# Fitting a nanobody to a Chitinophaga competence regulator

A tyrosine on one of the target's strands marks this site, and a loop of the binder lies against both its ring and its backbone. The target is a regulator of competence-specific genes from Chitinophaga, possibly a single domain of it, and the binder is a nanobody. All structures and binding effects described here are computational estimates that experiments would have to confirm.

Target sequence: MNEEQLISWVRKCMQPIGPISTRPVMQGQAIYLEGVLFAYAAGEQLWFRTDDESDLVWDAAGSEWLRGTKKDGSATYEPYRSAPESAYTDEKEMRKWAKQGMAAGRRGKKN

Starting nanobody: DVQLVESGGGLVQAGGSLRLSCAASGFTVSDYNMYWGRQAPGKGREWVSGISKSGSTTAYASSVKGRFTISRDNAKNTLYLQMNNLKPEDTALYYCARRIEGYFVEYEDDLYHWGQGTQVTVSS

Folding the sequences together gives this model.
Amino acid sequence: MNEEQLISWVRKCMQPIGPISTRPVMQGQAIYLEGVLFAYAAGEQLWFRTDDESDLVWDAAGSEWLRGTKKDGSATYEPYRSAPESAYTDEKEMRKWAKQGMAAGRRGKKN
Amino acid sequence: DVQLVESGGGLVQAGGSLRLSCAASGFTVSDYNMYWGRQAPGKGREWVSGISKSGSTTAYASSVKGRFTISRDNAKNTLYLQMNNLKPEDTALYYCARRIEGYFVEYEDDLYHWGQGTQVTVSS
Repeated sequence: MNEEQLISWVRKCMQPIGPISTRPVMQGQAIYLEGVLFAYAAGEQLWFRTDDESDLVWDAAGSEWLRGTKKDGSATYEPYRSAPESAYTDEKEMRKWAKQGMAAGRRGKKN
Repeated sequence: DVQLVESGGGLVQAGGSLRLSCAASGFTVSDYNMYWGRQAPGKGREWVSGISKSGSTTAYASSVKGRFTISRDNAKNTLYLQMNNLKPEDTALYYCARRIEGYFVEYEDDLYHWGQGTQVTVSS
């Protein structure tokens, strides 16, 4: 799936919960629900927001870490996790994982 | 200072059981996700199990699921790994670990504070 197809899939799956919005970024598309950044569509994959509370759930699913690049060229581990394969083909699975991203996003909005 | 001290390793026959302990100091175990990892001779370190800071979620690598149980005792600030039906493939140095606060590290191992490890050897 390309970025446009991924966003269409997410919008379809999330419709029972609410409308998503997107914002273009250098590496893809940021995805929001209710003003909460919860995912990225980048590199033909979905990446869901994580935090220390939710990391274990992503670990159990075997999800990878989104990797960024520091100014010195070294890799870095970002607080985003790859969507499990079932999230691309099953609407209920996609919503299940998106809710994890939403929960992490809501916890991160607090100052 | 964060310190993690593992114990309870040893030599055991295949099919046997061991219980590992990890005494934590410098932090409260229930404030962090806690993990067990292991490293077999000549191989990289692998994730084995984790328990969430709330205690409501546990997770296991597929190779140990159904045989190993992670738990903790908050009053003793101690993490446990109950290992049943041990196999020769489980032979490794076992580490407990705590997640660091935050992200943006260069290597995956740097996401954790690691203990010194305790050796488990399973004879066939």

Numbering runs sequentially along each chain and follows no antibody scheme. In the starting model, the binder's third variable loop, CDR3, meets that tyrosine, Tyr77, along with the target's Trp65 and Pro79. CDR1, CDR2 and the framework face a mostly helical stretch of the target that carries Asp52, Leu56 and Asp59. Each step makes one mutation in the incumbent, the best design so far, and is judged against it.

## CDR3 along the target's strand

The first step, V105I, is predicted to destabilize the complex severely. The binder's Val105 shares a backbone hydrogen bond with the target's Tyr77, whereas the isoleucine variant cannot be placed reliably. Both side chains are branched and hydrophobic, so the extra carbon may simply lack room, though no contact establishes this.

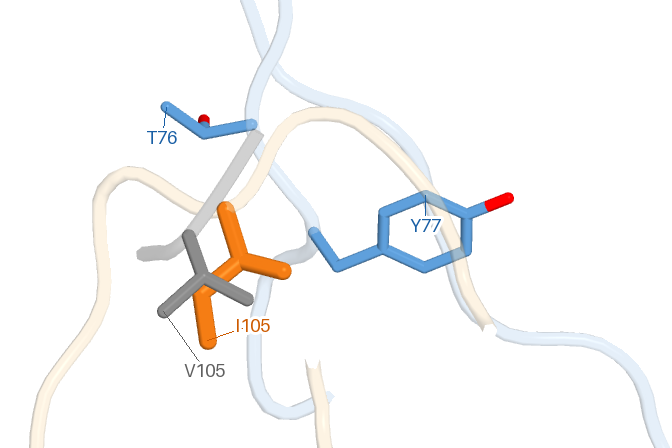
V105I is shown beside Thr76 and Tyr77, with the old side chain in gray, the new one in orange and target residues in blue. Here and below, any dashes link polar atoms that lie close in one sampled model; only those that persist from model to model count as bonds in the text.

With Y103K, predicted affinity falls sharply. The binder's Tyr103 rests against the target's Asp51, Trp65 and Pro79, and hydrogen-bonds to Asp55 and the backbones of Asp51 and Asp52. Lysine might seem suited to so many acids, yet it yields no dependable binding geometry. A charged chain is probably a poor cover for the tryptophan and proline rings.

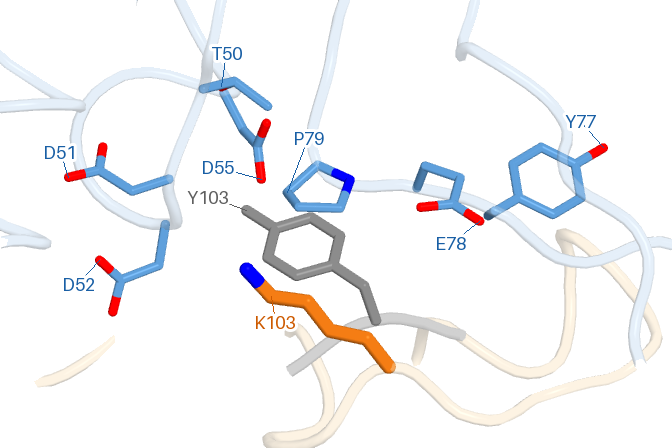
Y103K is overlaid on the earlier design's pose, near the target's Asp51, Asp52, Asp55 and Pro79.

E106R leaves predicted affinity about where it was. The binder's Glu106 lies against the target's Ser74, while arginine only grazes Ser74, Ala75 and Tyr77. Tolerance of a charge reversal suggests that this side chain contributes little here. The starting design remains the incumbent.

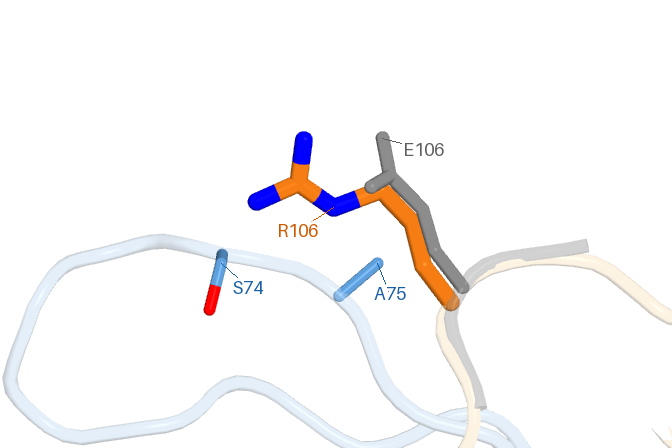
E106R appears next to the target's Ser74 and Ala75.

F104E is favored by the calculation and becomes the incumbent. The binder's Phe104 leans on the target's Glu78 and Pro79, and its backbone hydrogen-bonds to Thr76 and Tyr77. Glutamate makes only glancing contact with Lys70, Thr76 and Tyr77, so its own contacts do not explain the gain.

The surroundings shift, however. The binder's Tyr103 leaves the target's Asp51 and takes over the backbone pairing with Tyr77. On the helix, the target's Leu56 gains the binder's Tyr35, and its Ala60 trades the binder's Ala59 for Trp47. The benefit may come from this reseating.

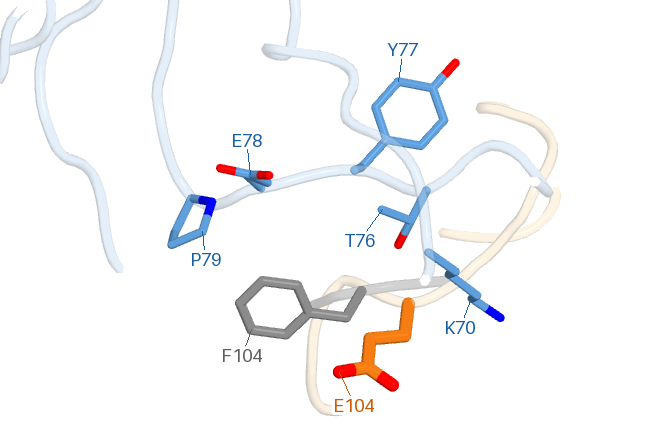
F104E is drawn with the target's Lys70 and the stretch from Thr76 to Pro79.

Y103F is predicted to stabilize the complex greatly, and it joins F104E in the incumbent. Removing the hydroxyl costs a hydrogen bond to the target's Asp55. The binder's Phe103 keeps the contacts with the target's Trp65, Tyr77, Glu78 and Pro79, retains the backbone pairing with Tyr77, and adds a backbone hydrogen bond to Thr76.

Nearby, the binder's Glu104 now forms a salt bridge with the target's Lys70, and the binder's Arg99 settles against Trp65. A nonpolar side chain plausibly sits better on this patch. A hydrogen bond at an interface does not always repay the cost of taking a polar group out of water.

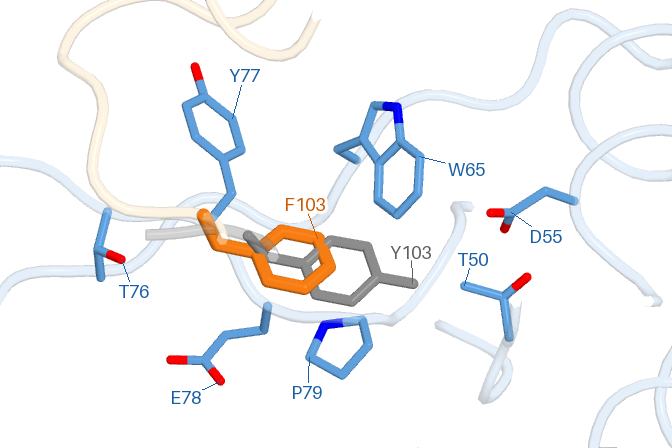
Y103F is shown among the target's Asp55, Trp65, Thr76, Tyr77 and Pro79.

The calculation is about indifferent to F103M, so phenylalanine stays. Methionine reproduces its packing and backbone hydrogen bonds, although the target's Trp65 loses its contact with the binder's Arg99 and its hydrogen bond with Glu108. Taken with lysine and tyrosine, this suggests that position 103 needs nonpolar bulk more than an aromatic ring.

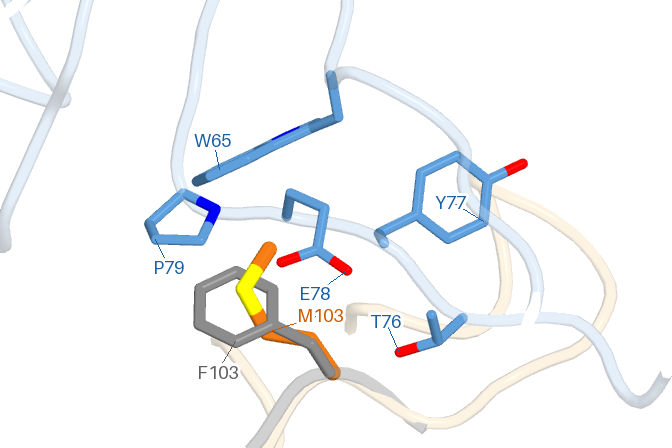
F103M is seen with the target's Trp65 and residues Thr76 to Pro79.

## CDR2 facing the helix

G50Y is strongly disfavored by the calculation. The binder's Gly50 just brushes the target's Leu56, and with tyrosine there the model finds no trustworthy arrangement of the two proteins. A glycine at an interface can look like a gap to fill, but this one may provide the clearance that lets the helix approach.

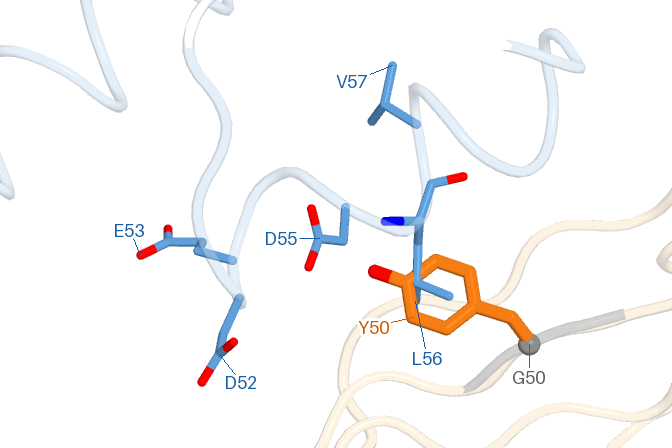
G50Y is superimposed on the earlier design's pose, beside the target's Asp52, Asp55 and Leu56.

Next door, I51V makes no appreciable difference to predicted stability and is not kept. Isoleucine and valine both only skim the target's Leu56, so shortening the side chain removes little from the interface.

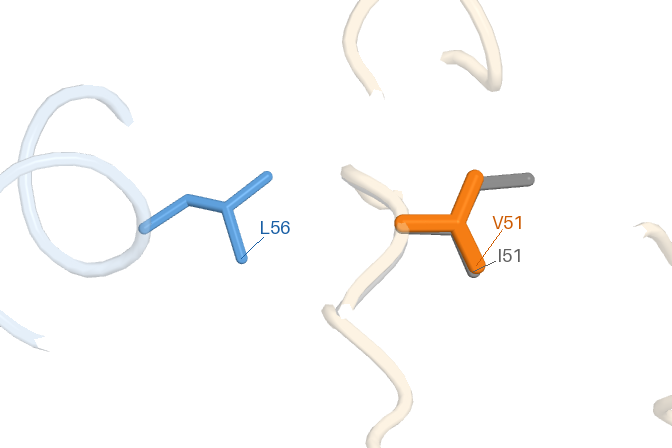
I51V is shown with the target's Leu56.

## CDR3 against the aromatic pair

Predicted affinity falls steeply with E108G. The binder's Glu108 lies against the target's Trp65 and Tyr77, hydrogen-bonds to the Trp65 backbone, and uses its own backbone to bond to Tyr77. Glycine keeps only that last bond.

The effects spread: the binder's Phe103 loses its backbone bonds to the strand, and Glu104 no longer rests on the target's Lys70. New contacts, from the binder's Tyr107 to the target's Arg67 and Ala75 and from the binder's Ala59 to Leu56, do not compensate. Glu108 probably braces the loop in a way that flexible glycine cannot.

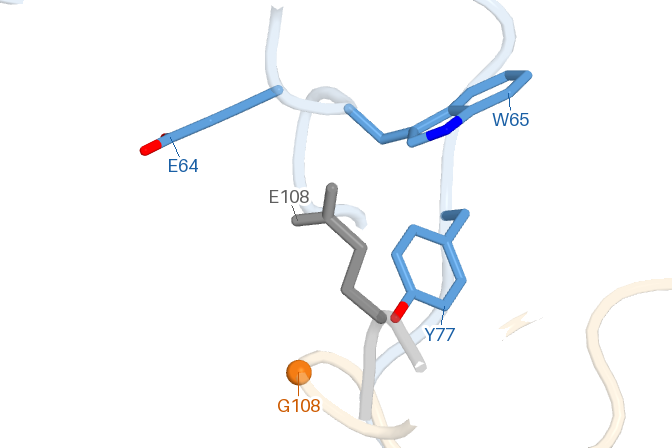
E108G appears with the target's Glu64, Trp65 and Tyr77.

## CDR2 around the target's Leu56

S52T is essentially neutral in the calculation, and the incumbent stands. Threonine presses against the target's Leu56, which serine hardly reaches. The binder's Asn33 and Ala59 also gain contact with that leucine, while its Thr57 loses contact. Rearranged packing need not mean stronger predicted binding.

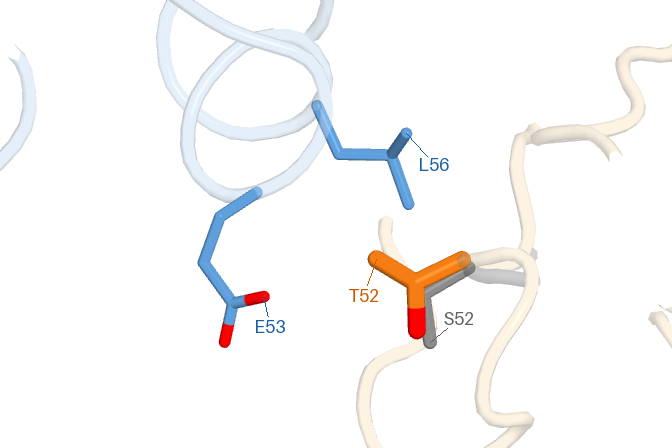
S52T is drawn beside the target's Glu53 and Leu56.

With I51M, predicted affinity holds steady, and isoleucine is retained. Methionine is longer and more flexible but remains at the fringe of the target's Leu56. As with valine, the interface seems insensitive to the shape of this hydrophobic side chain.

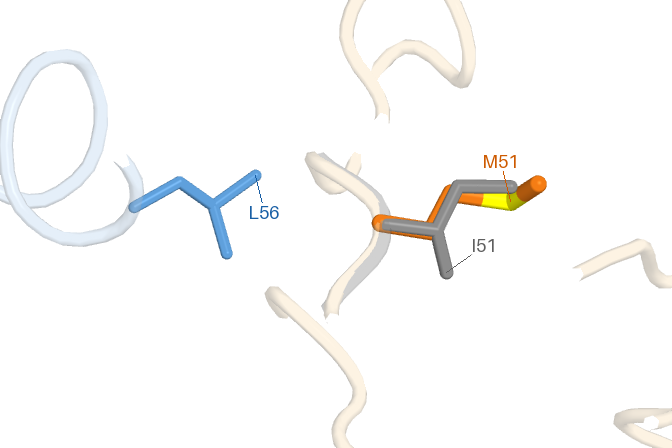
I51M is seen near the target's Leu56.

## CDR3 and the target's basic residues

E106S is predicted neither to stabilize nor to destabilize the complex noticeably, and is not carried forward. In the incumbent, the binder's Glu106 holds the target's Arg67 through a salt bridge and a backbone hydrogen bond. Serine keeps only the backbone bond. The bridge thus appears dispensable, as is common where water competes for the charges.

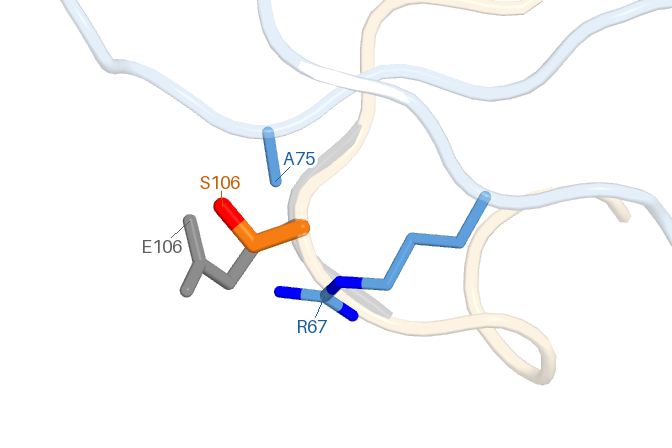
E106S is shown with the target's Arg67 and Ala75.

E104N leaves predicted stability much the same, so glutamate stays. Asparagine still lies against the target's Lys70 and replaces the salt bridge with a hydrogen bond. A polar partner for the lysine seems sufficient, which suggests that glutamate's advantage over phenylalanine does not depend on charge.

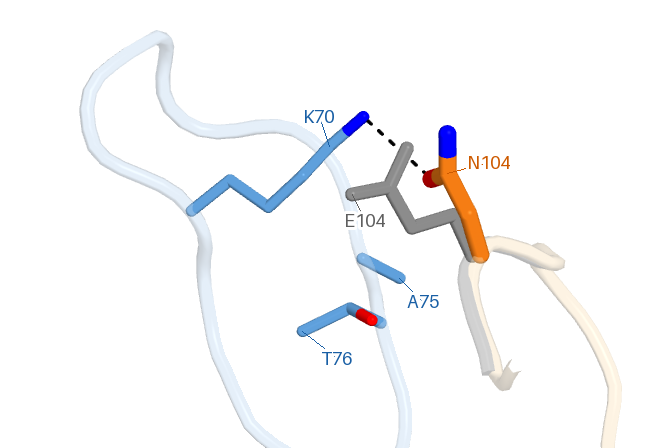
E104N appears beside the target's Lys70, Ala75 and Thr76.

## Nonpolar contacts on both sides of the site

L111P is predicted to destabilize the complex drastically. The binder's Leu111, late in CDR3, covers the target's Trp65 and Tyr77, and the proline variant has no reliable placement. Proline both shortens the hydrophobic reach and constrains the backbone, and either effect could be responsible.

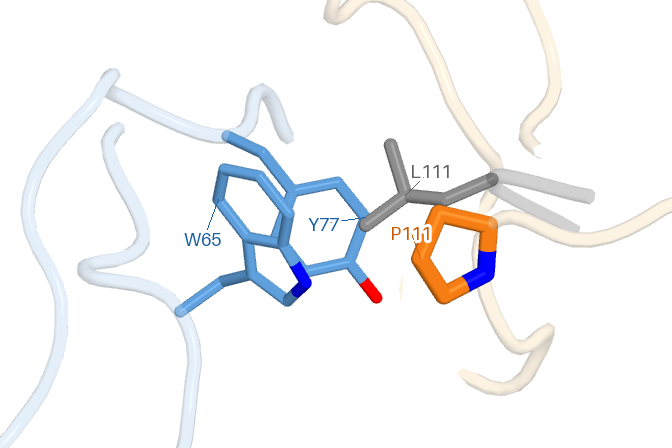
L111P is drawn with the target's Trp65 and Tyr77.

Back in CDR2, G50P lowers predicted affinity. Proline and the binder's Asn33 both come to rest on the target's Leu56, and the binder's Tyr112 gains a hydrogen bond to the target's Asp59. Meanwhile, the framework's Trp47 loses the target's Ala60. The penalty is milder than for tyrosine, but both results fit a position with little room for a side chain or a need for glycine's backbone freedom.

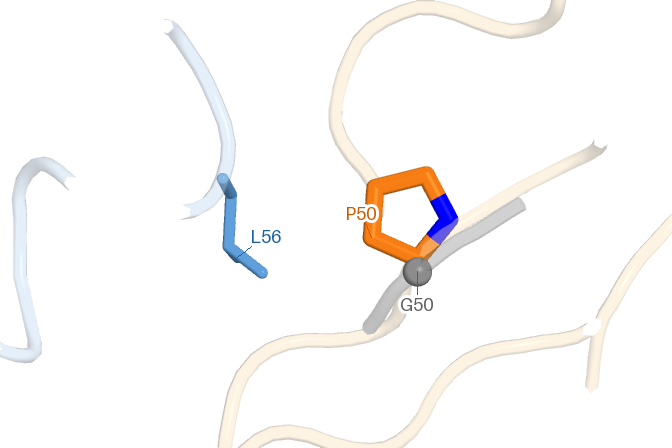
G50P is shown next to the target's Leu56.

In CDR3, V105S is disfavored by the calculation. Serine touches the target's Tyr77 as valine does, but the binder's Arg99 loses contact with Trp65. A small polar group is probably a poorer partner for the tyrosine ring. Since isoleucine is also disfavored, albeit in the starting design, this position seems sensitive to both size and polarity.

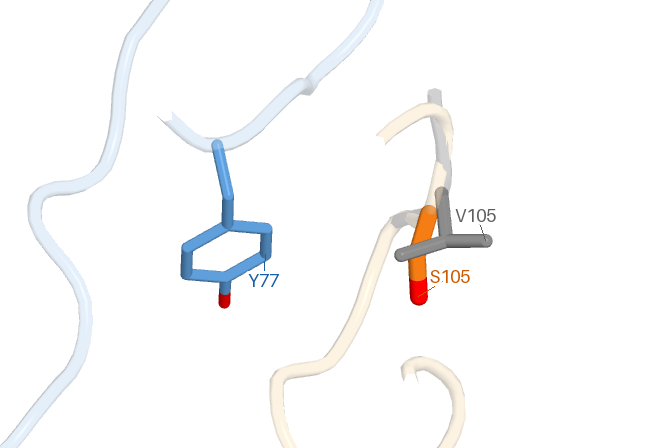
V105S is seen against the target's Tyr77.

## The whole interface

The best design of the series carries Y103F and F104E. The calculation favors it by a wide margin over the start, and its interface is modelled with confidence.

Final nanobody: DVQLVESGGGLVQAGGSLRLSCAASGFTVSDYNMYWGRQAPGKGREWVSGISKSGSTTAYASSVKGRFTISRDNAKNTLYLQMNNLKPEDTALYYCARRIEGFEVEYEDDLYHWGQGTQVTVSS

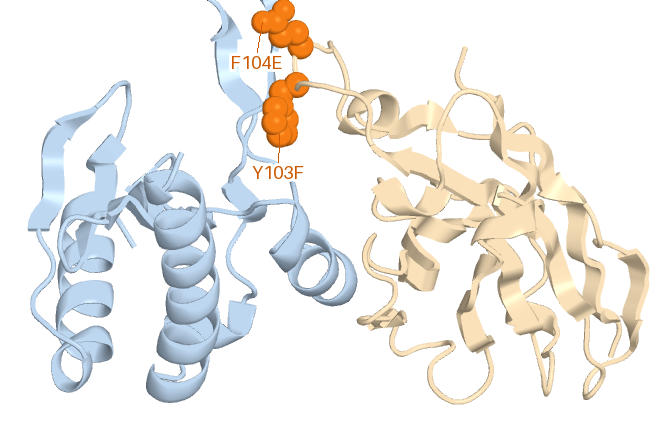
The final complex has the target in pale blue and the binder in pale orange, with the Y103F and F104E side chains as orange spheres.

The predictions favor a binder whose CDR3 gathers around the target's Trp65 and Tyr77 and pairs with the strand backbone. That calls for a large nonpolar side chain at binder position 103, either phenylalanine or methionine, supported by Val105, Glu108 and Leu111. Position 104 does well with a polar partner for the target's Lys70, such as glutamate or asparagine. The binder's Tyr35 and Trp47 meet the helix, though neither is varied here, and glycine is preferred at position 50. Positions 51, 52 and 106 tolerate the replacements tried.

The calculations argue against lysine or tyrosine at 103, phenylalanine at 104, isoleucine or serine at 105, glycine at 108, proline at 111, and tyrosine or proline at 50.